A binder at this site on bacterial chorismate mutase must negotiate helices crowded with both positive and negative side chains, along with adjoining loops that expose backbone groups and small nonpolar patches. Covering such a surface means replacing the water around its polar groups with suitable partners. The binder examined here was a nanobody, numbered sequentially along its chain rather than by an antibody scheme. Nothing was tested in the laboratory; all structures and effects on binding are model predictions.

Target sequence: MVRGIRGAIDTPENTEKAILDSSEKLLRKMLELNQIETEAIAAIFFSLTPDLNATFPAKAARRMGLINVPLLHMQEIAVPEMMQRVIRILILANLNSDQRDIRHVYLENARQLRPDIAWEEEK

Starting nanobody sequence: QVQLVESGGGLVQPRGSLRLSCAASGFISDILQMSWYRQAPGKEREMVSTINIPDGSINYSDSVKGRFTISRDNAKNTVYLHMNSLKPEDTAVYYCNAISRRGNPWGQGTQVTVSS

Co-folded model of the target and the binder:
């Protein structure tokens, strides 16, 4: 059964290293919290706010060895007052979890984007 | 099912060197990335180095670039972290991680302590 997993993180700056490190951090957390096996991934979609253009975040997935996973980039719609330097990831994966049990991941300042659905780590 | 076992940690003096090993076993053909992470007391686990298995490309955190080297012995299914010019800030538990087709296991960790 196919499920969508949402994630977001903001980056400290518009550089290749910051974009790739933030993208890998977010993607790793999404895979770990939802116990997603690489073979179960159908596709990964990345979006970036317009102020992030130093590199393709999909290179982070290649650093992780996900060479057989389809990847696509999108630019976020430039809505006035949108949060700056945000990378969003949508994973489509074959999972047995119910839609309500998916752990959506919001890191750094992006935690404020979806407080209604964001999974929070307990202390 | 991939299992990871770290070894080689210990106590070392500043500016010293140490070599960590991570031996992989089980479904090793499923491995896509091997990496080293570390966690100091009271801090989040952070990336140290990664190696992409399909193409061999390597990435380092800025804090270790130029001092640490990751390498791989395919015949032994082992990844090494060669640590040089060690600093007290490098004191942490070092963890091996793999990304594989069937899971992303962690090792149990090996302690590295750099005396001040």
């Amino acid at each position: 059964m196919v499920r969508g997993i949402r994630g977001a993180i903001d980056t400290p700056e518009n550089t290749e290293k910051a974009i790739l490190d933030s993208s890998e951090k977010l993607l790793r957390k999404m895979l770990e919290l939802n116990q997603i096996e690489t073979e179960a991934i159908a596709a990964i979609f990345f979006s970036l706010t317009p102020d992030l253009n130093a590199t393709f975040p999909a290179k982070a997935a290649r650093r992780m060895g996900l060479i057989n996973v389809p990847l696509l980039h999108m630019q976020e719609i430039a809505v006035p007052e949108m949060m700056q330097r945000v990378i969003r990831i949508l994973i489509l994966a074959n999972l047995n979890s119910d839609q309500r049990d998916i752990r959506h991941v919001y890191l750094e300042n992006a935690r404020q984007l979806r407080p209604d659905i964001a999974w929070e780590e307990e202390k | 099912q991939v299992q990871l076992v770290e070894s080689g940690g210990g106590l070392v003096q500043p500016r010293g060197s140490l070599r960590l090993s991570c031996a992989a076993s089980g479904f090793i053909s499923d491995i896509l990335q091997m990496s080293w992470y570390r966690q100091a007391p009271g801090k989040e686990r952070e990336m140290v180095s990664t190696i992409n298995i399909p193409d061999g490309s390597i990435n380092y955190s800025d804090s270790v670039k130029g001092r640490f080297t990751i390498s791989r012995d395919n015949a032994k299914n082992t990844v090494y972290l060669h640590m040089n010019s060690l600093k007290p800030e490098d004191t942490a538990v070092y963890y091996c991680n793999a990304i594989s087709r069937r899971g992303n296991p962690w090792g149990q960790g090996t302690q590295v302590t750099v005396s001040s």

Each mutant was compared with the parent sequence, meaning the best design up to that point. Replacements always refer to the nanobody.

The first mutant carried L32M in CDR1, where leucine rested against target Thr38 and Gly65. When binding was modelled, the replacement hurt it badly. No reliable complex emerged, possibly because flexible, unbranched methionine fitted these loops less well than leucine.

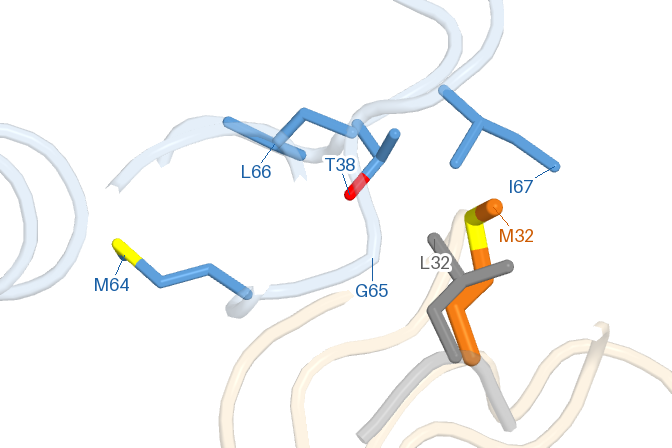
L32M near target Thr38 and Gly65, with the old side chain in gray, the new one in orange and target residues in blue. Here and below, any dashes link polar atoms that lie close in one sampled model; a bond that most other predictions lack is treated as absent in the text.

N59Q lengthened a CDR2 asparagine that lay against target Arg63. For predicted binding, it was strongly detrimental. The mutant could not be placed with confidence; since the amide was retained, its reach may have been the difficulty.

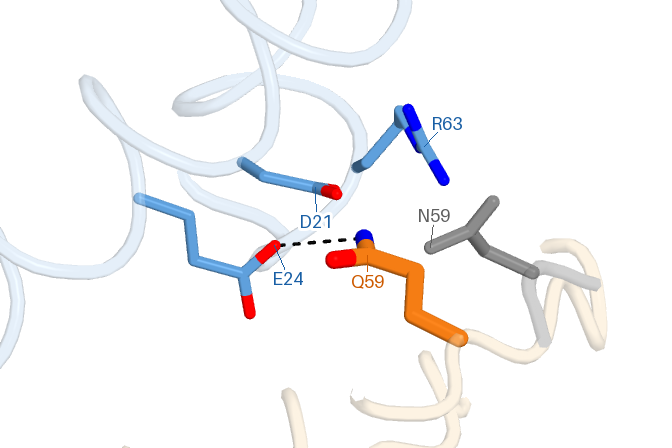
N59Q with target Asp21, Glu24 and Arg63.

N97R and G103N were combined in CDR3, where Asn97 hydrogen-bonded to target Arg28 and Gly103 only grazed target Glu37. Relative to the parent sequence, the pair greatly weakened the predicted association. The binding geometry was left uncertain. An arginine facing Arg28 could be repelled, although neither replacement was examined alone.

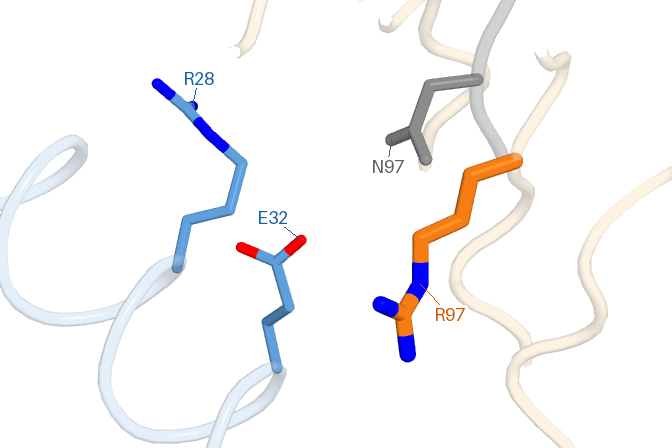
N97R with target Arg28 and Glu32.

N52D placed a charge on a CDR2 residue that hydrogen-bonded to the backbone of target Arg62. The computed verdict was far worse, with no dependable orientation. Asparagine can donate a hydrogen bond to a backbone carbonyl and aspartate normally cannot, which may have outweighed any attraction to the target's nearby arginines.

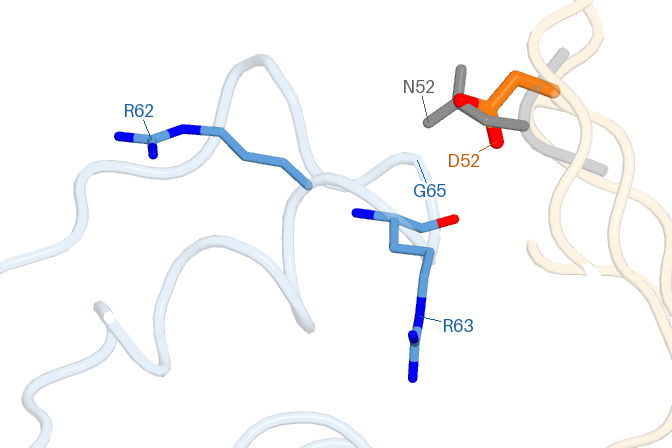
N52D with target Arg62, Arg63 and Gly65.

S35Y and G103N enlarged two residues that made only marginal contact, with target Arg28 and Glu37 respectively. Evaluation of the pair predicted serious harm to binding. The model did not settle on a complex. Crowding was plausible, but could not be assigned to either position.

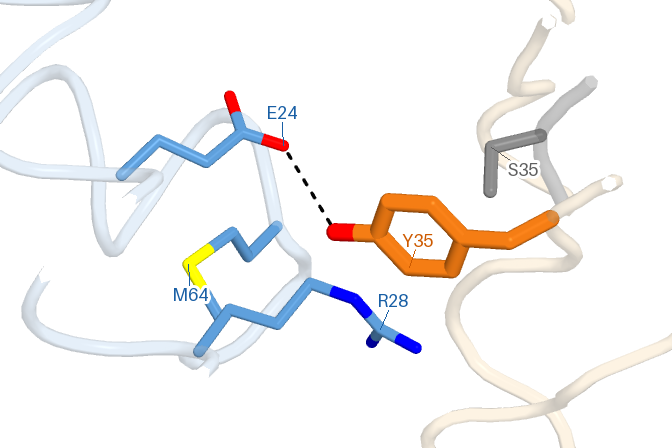
S35Y with target Glu24, Arg28 and Met64.

L32K exchanged the leucine lying against target Thr38 and Gly65 for lysine. The effect on modelled binding was highly detrimental, and no credible arrangement was found. Like methionine, lysine is long and unbranched, suggesting a shared problem of shape, to which its charge may have added.

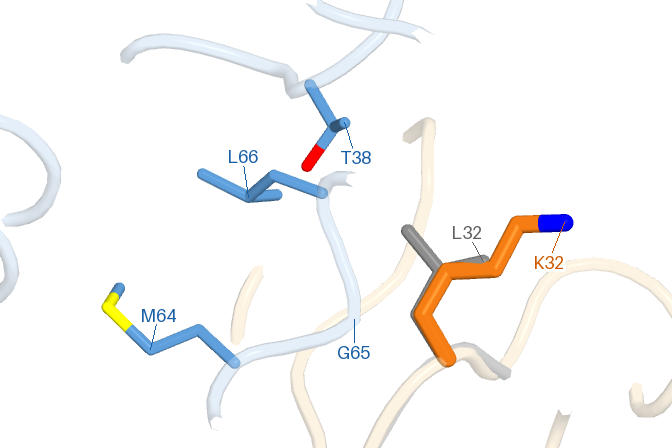
L32K near target Thr38 and Gly65, with the mutant laid onto the earlier design's pose.

N97R was next paired with G103A, again altering the hydrogen-bond partner of target Arg28 and the glycine skirting target Glu37. The predicted association was much weaker than that of the parent sequence, and its geometry was unresolved. Charge repulsion from Arg97 would fit both N97R mutants, but both also lost Gly103, whose backbone freedom could have mattered.

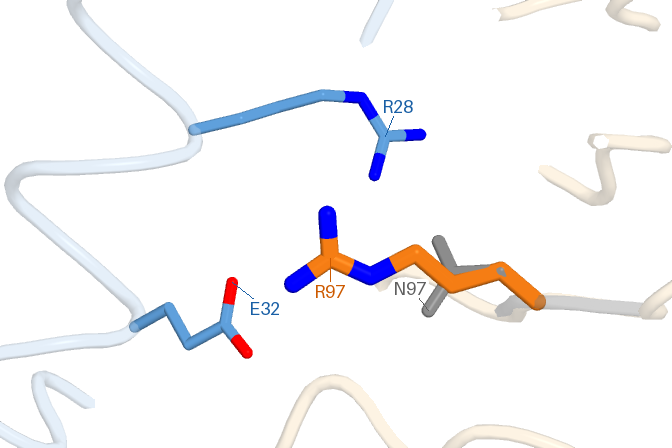
N97R beside target Arg28 and Glu32, with the mutant superimposed on the earlier design's pose.

N104M replaced a CDR3 asparagine that scarcely reached target Leu31 and Ile36. The prediction came out far better, and this mutant became the parent sequence. Met104 packed against target Arg28, Leu31 and Glu32, although the backbone hydrogen bond from nanobody Ser100 to target Thr38 was lost. Methionine probably suited the nonpolar surface formed by the leucine and the hydrocarbon stems of its charged neighbors.

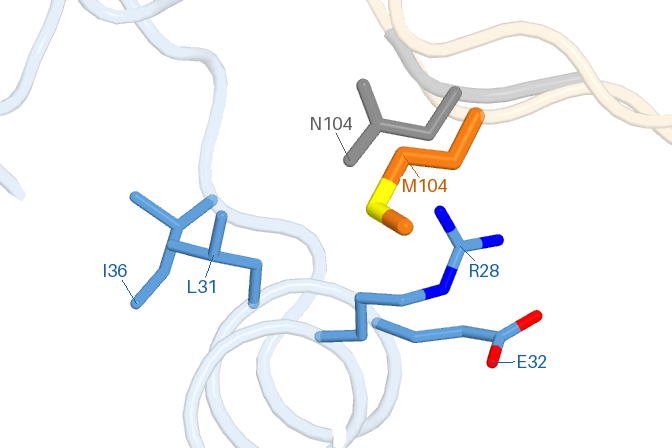
N104M with target Arg28, Leu31, Glu32 and Ile36.

I99L moved the branch point of a CDR3 side chain wedged against target Arg28 and Met64. In the modelled evaluation, this hurt binding considerably. Leu99 retained only Met64. Nanobody Gln33 lost its contacts with target Arg63 and Met64, and Leu32 left target Thr38, while nanobody Asn52 and Trp106 gained packing on target Arg63 and Glu32, respectively. The altered shape appeared to unsettle the surrounding interface despite similar hydrophobicity.

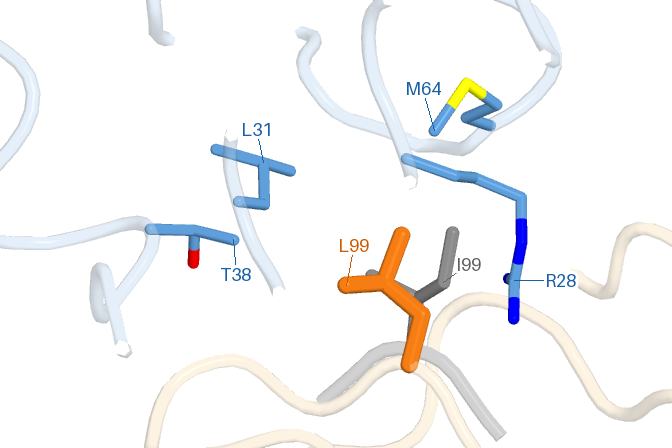
I99L with target Arg28, Leu31, Thr38 and Met64.

P54R and S100T changed a CDR2 proline resting on target Ile67 and a CDR3 serine that by then only brushed target Thr38. For predicted binding, the combination was beneficial, and both replacements entered the parent sequence. Arg54 still packed on Ile67, and Thr100 remained peripheral. Nanobody Ser35 gained a hydrogen bond to target Arg28, while Leu32 lost contact with target Thr38. These shifts did not clearly explain the improvement or single out either replacement.

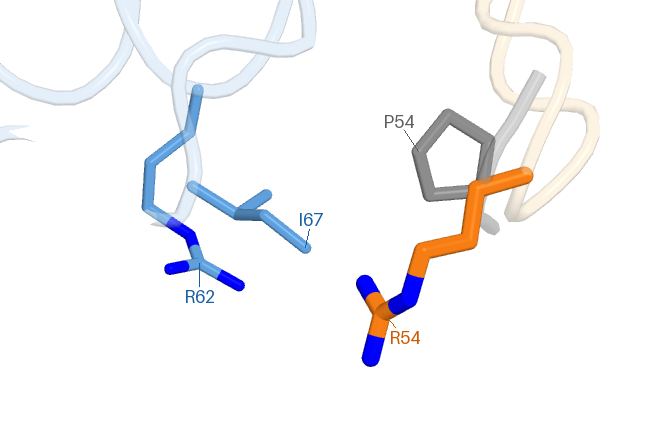
P54R with target Arg62 and Ile67.

S35T and R101W altered the serine now bonded to target Arg28 and a CDR3 arginine whose backbone was hydrogen-bonded to target Thr38. Compared with the parent sequence, they sharply weakened the computed association. Thr35 kept its bond, and Trp101 formed backbone bonds with target Thr38 and Glu39 while packing on both and on Asn68. Nanobody Leu32 and Thr100 regained contacts with Thr38, whereas Met104 lost target Glu32. The richer contacts did not account for the result, although removing a positive charge beside an acidic loop may have contributed.

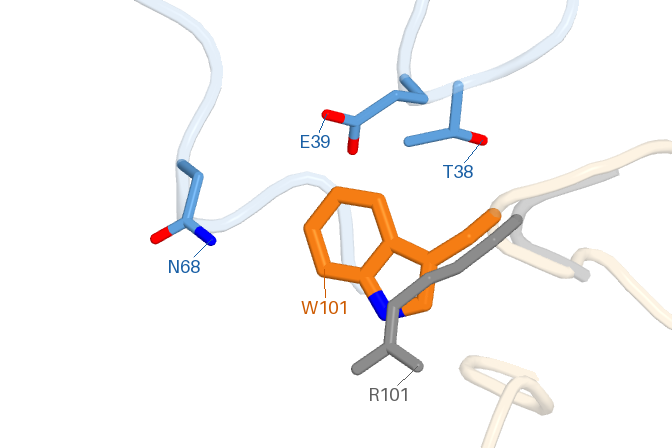
R101W with target Thr38, Glu39 and Asn68.

L32P and R102L replaced the leucine packed on target Gly65 and a CDR3 arginine at the fringe of target Glu37. The predicted outcome was far worse, with no trustworthy placement. Proline could have distorted CDR1, and leucine removed a charge complementary to Glu37, but these effects were not separable.

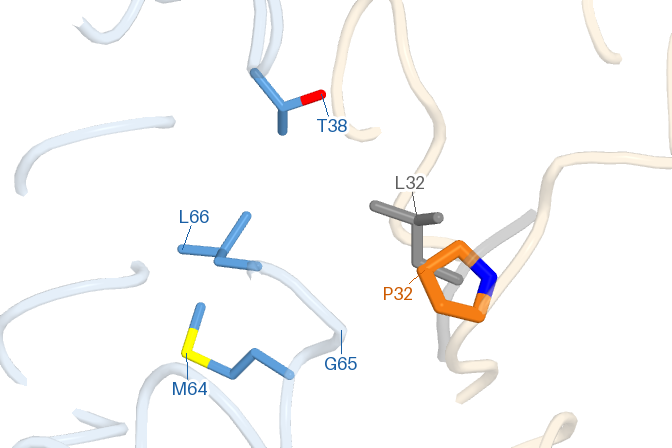
L32P with target Thr38, Met64, Gly65 and Leu66.

I99F introduced an aromatic ring where isoleucine contacted target Arg28 and Met64. Modelling indicated that it helped binding, and it was added to the parent sequence. Phe99 gave up Arg28 but packed against target Leu31, Thr38, Met64 and Leu66, and nanobody Arg102 came to rest on target Glu37. The flat ring apparently spanned a largely hydrophobic patch that neither isoleucine nor leucine had covered.

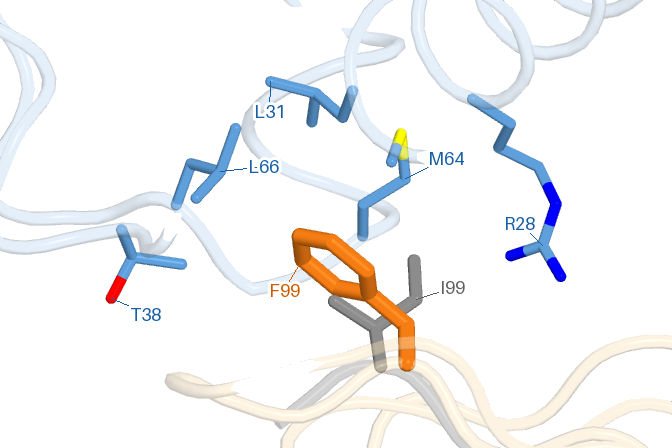
I99F with target Arg28, Leu31, Thr38, Met64 and Leu66.

F99W enlarged the ring seated among target Leu31, Thr38, Met64 and Leu66. For binding, this was predicted to be severely detrimental. No convincing complex was obtained, suggesting that the bulkier indole exceeded the space that phenylalanine filled.

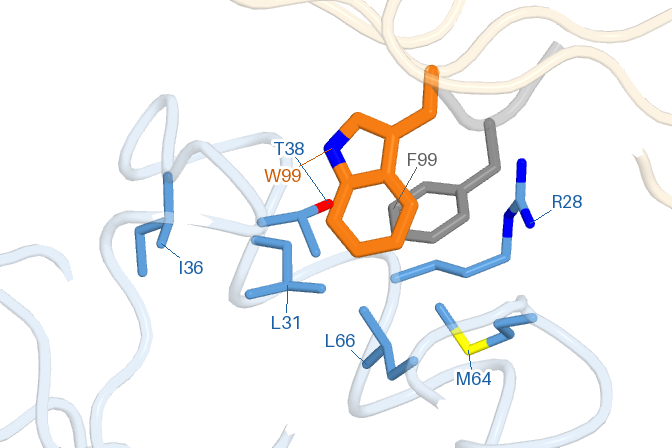
F99W with target Leu31, Thr38, Met64 and Leu66.

N59W replaced an asparagine that in the parent sequence hydrogen-bonded to target Lys17 and Asp21 and lay against Arg63. The modelled association was greatly weakened. Trp59 packed on Asp21 and Arg63 but made neither hydrogen bond. Nanobody Tyr60 lost its backbone bond to target Lys17, Met47 took over from Tyr37 in packing on target Arg28, and Met104 regained target Leu31. Taken with N59Q, this suggested that the position required a short polar side chain.

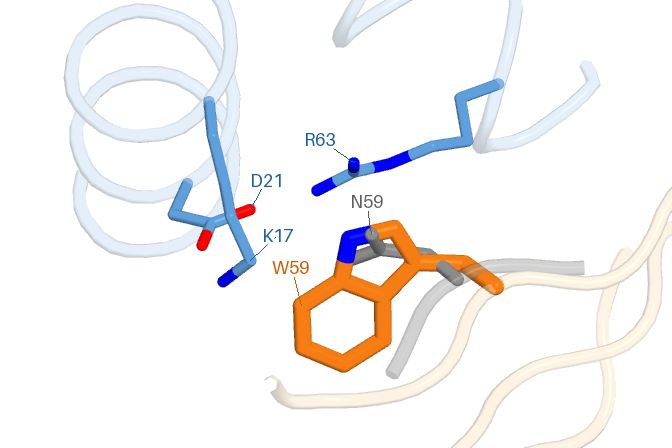
N59W with target Lys17, Asp21 and Arg63.

S35R and F99W changed a serine now only loosely touching target Arg28 and the phenylalanine nestled against target Leu31, Thr38, Met64 and Leu66. The computed call was far worse, and the complex was poorly defined. F99W alone had done similar damage, so S35R offered no evident rescue and its own effect remained unknown.

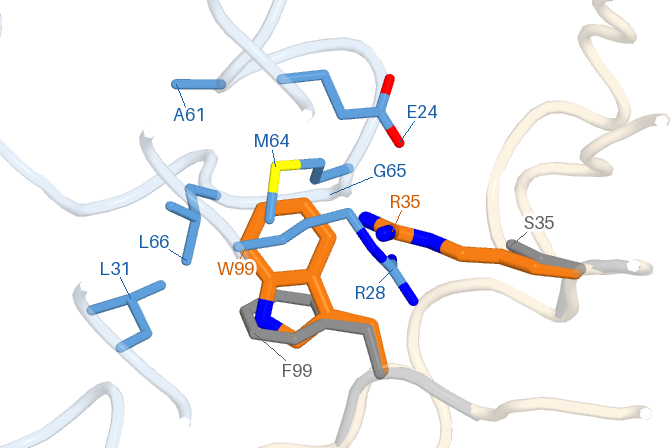
F99W and S35R near target Arg28, Leu31, Met64 and Leu66, with the mutant overlaid on the earlier design's pose.

The best design overall carried P54R, I99F, S100T and N104M. Its interface was modelled with confidence, and its predicted binding was far better than that of the starting nanobody.

Final nanobody sequence: QVQLVESGGGLVQPRGSLRLSCAASGFISDILQMSWYRQAPGKEREMVSTINIRDGSINYSDSVKGRFTISRDNAKNTVYLHMNSLKPEDTAVYYCNAFTRRGMPWGQGTQVTVSS

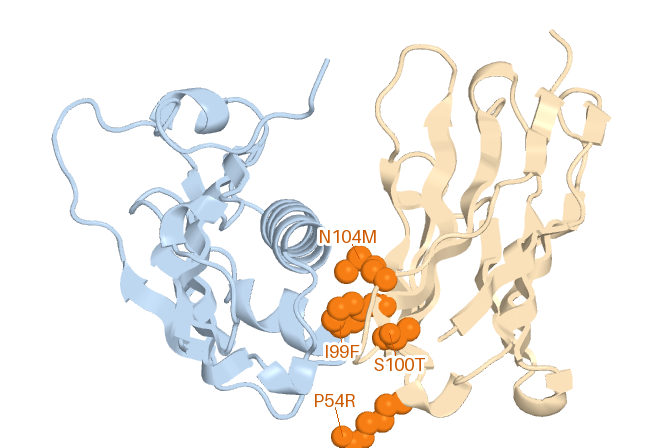
The final complex, with the target in pale blue, the nanobody in pale orange and side chains that differ from the start as orange spheres.

For this target, the predictions favored well-fitted hydrophobic side chains in CDR3: phenylalanine at position 99 against target Leu31, Thr38, Met64 and Leu66, and methionine at 104 along target Arg28 and Glu32. Around these lay neutral hydrogen-bonding groups, with nanobody Gln33, Tyr37 and Asn97 engaging target Arg28, Asn52 holding the backbone of target Arg62 and Arg63, and Asn59 bridging target Lys17 and Asp21. Nanobody Leu32 covered target Gly65, Arg101 paired its backbone with that of target Thr38, and Glu44 formed a salt bridge with target Lys25, though close to the like charge of target Glu108. Arg54 and Thr100 were favored only as a pair.

The predictions disfavored leucine or tryptophan at nanobody position 99, methionine or lysine at 32, aspartate at 52 and larger residues at 59. Arginine at 97, proline at 32 and replacements at 35, 101, 102 and 103 warranted caution, having fared poorly but only in combinations. Overall, the model preferred precise shape and preserved hydrogen bonds to added bulk or additional contacts alone.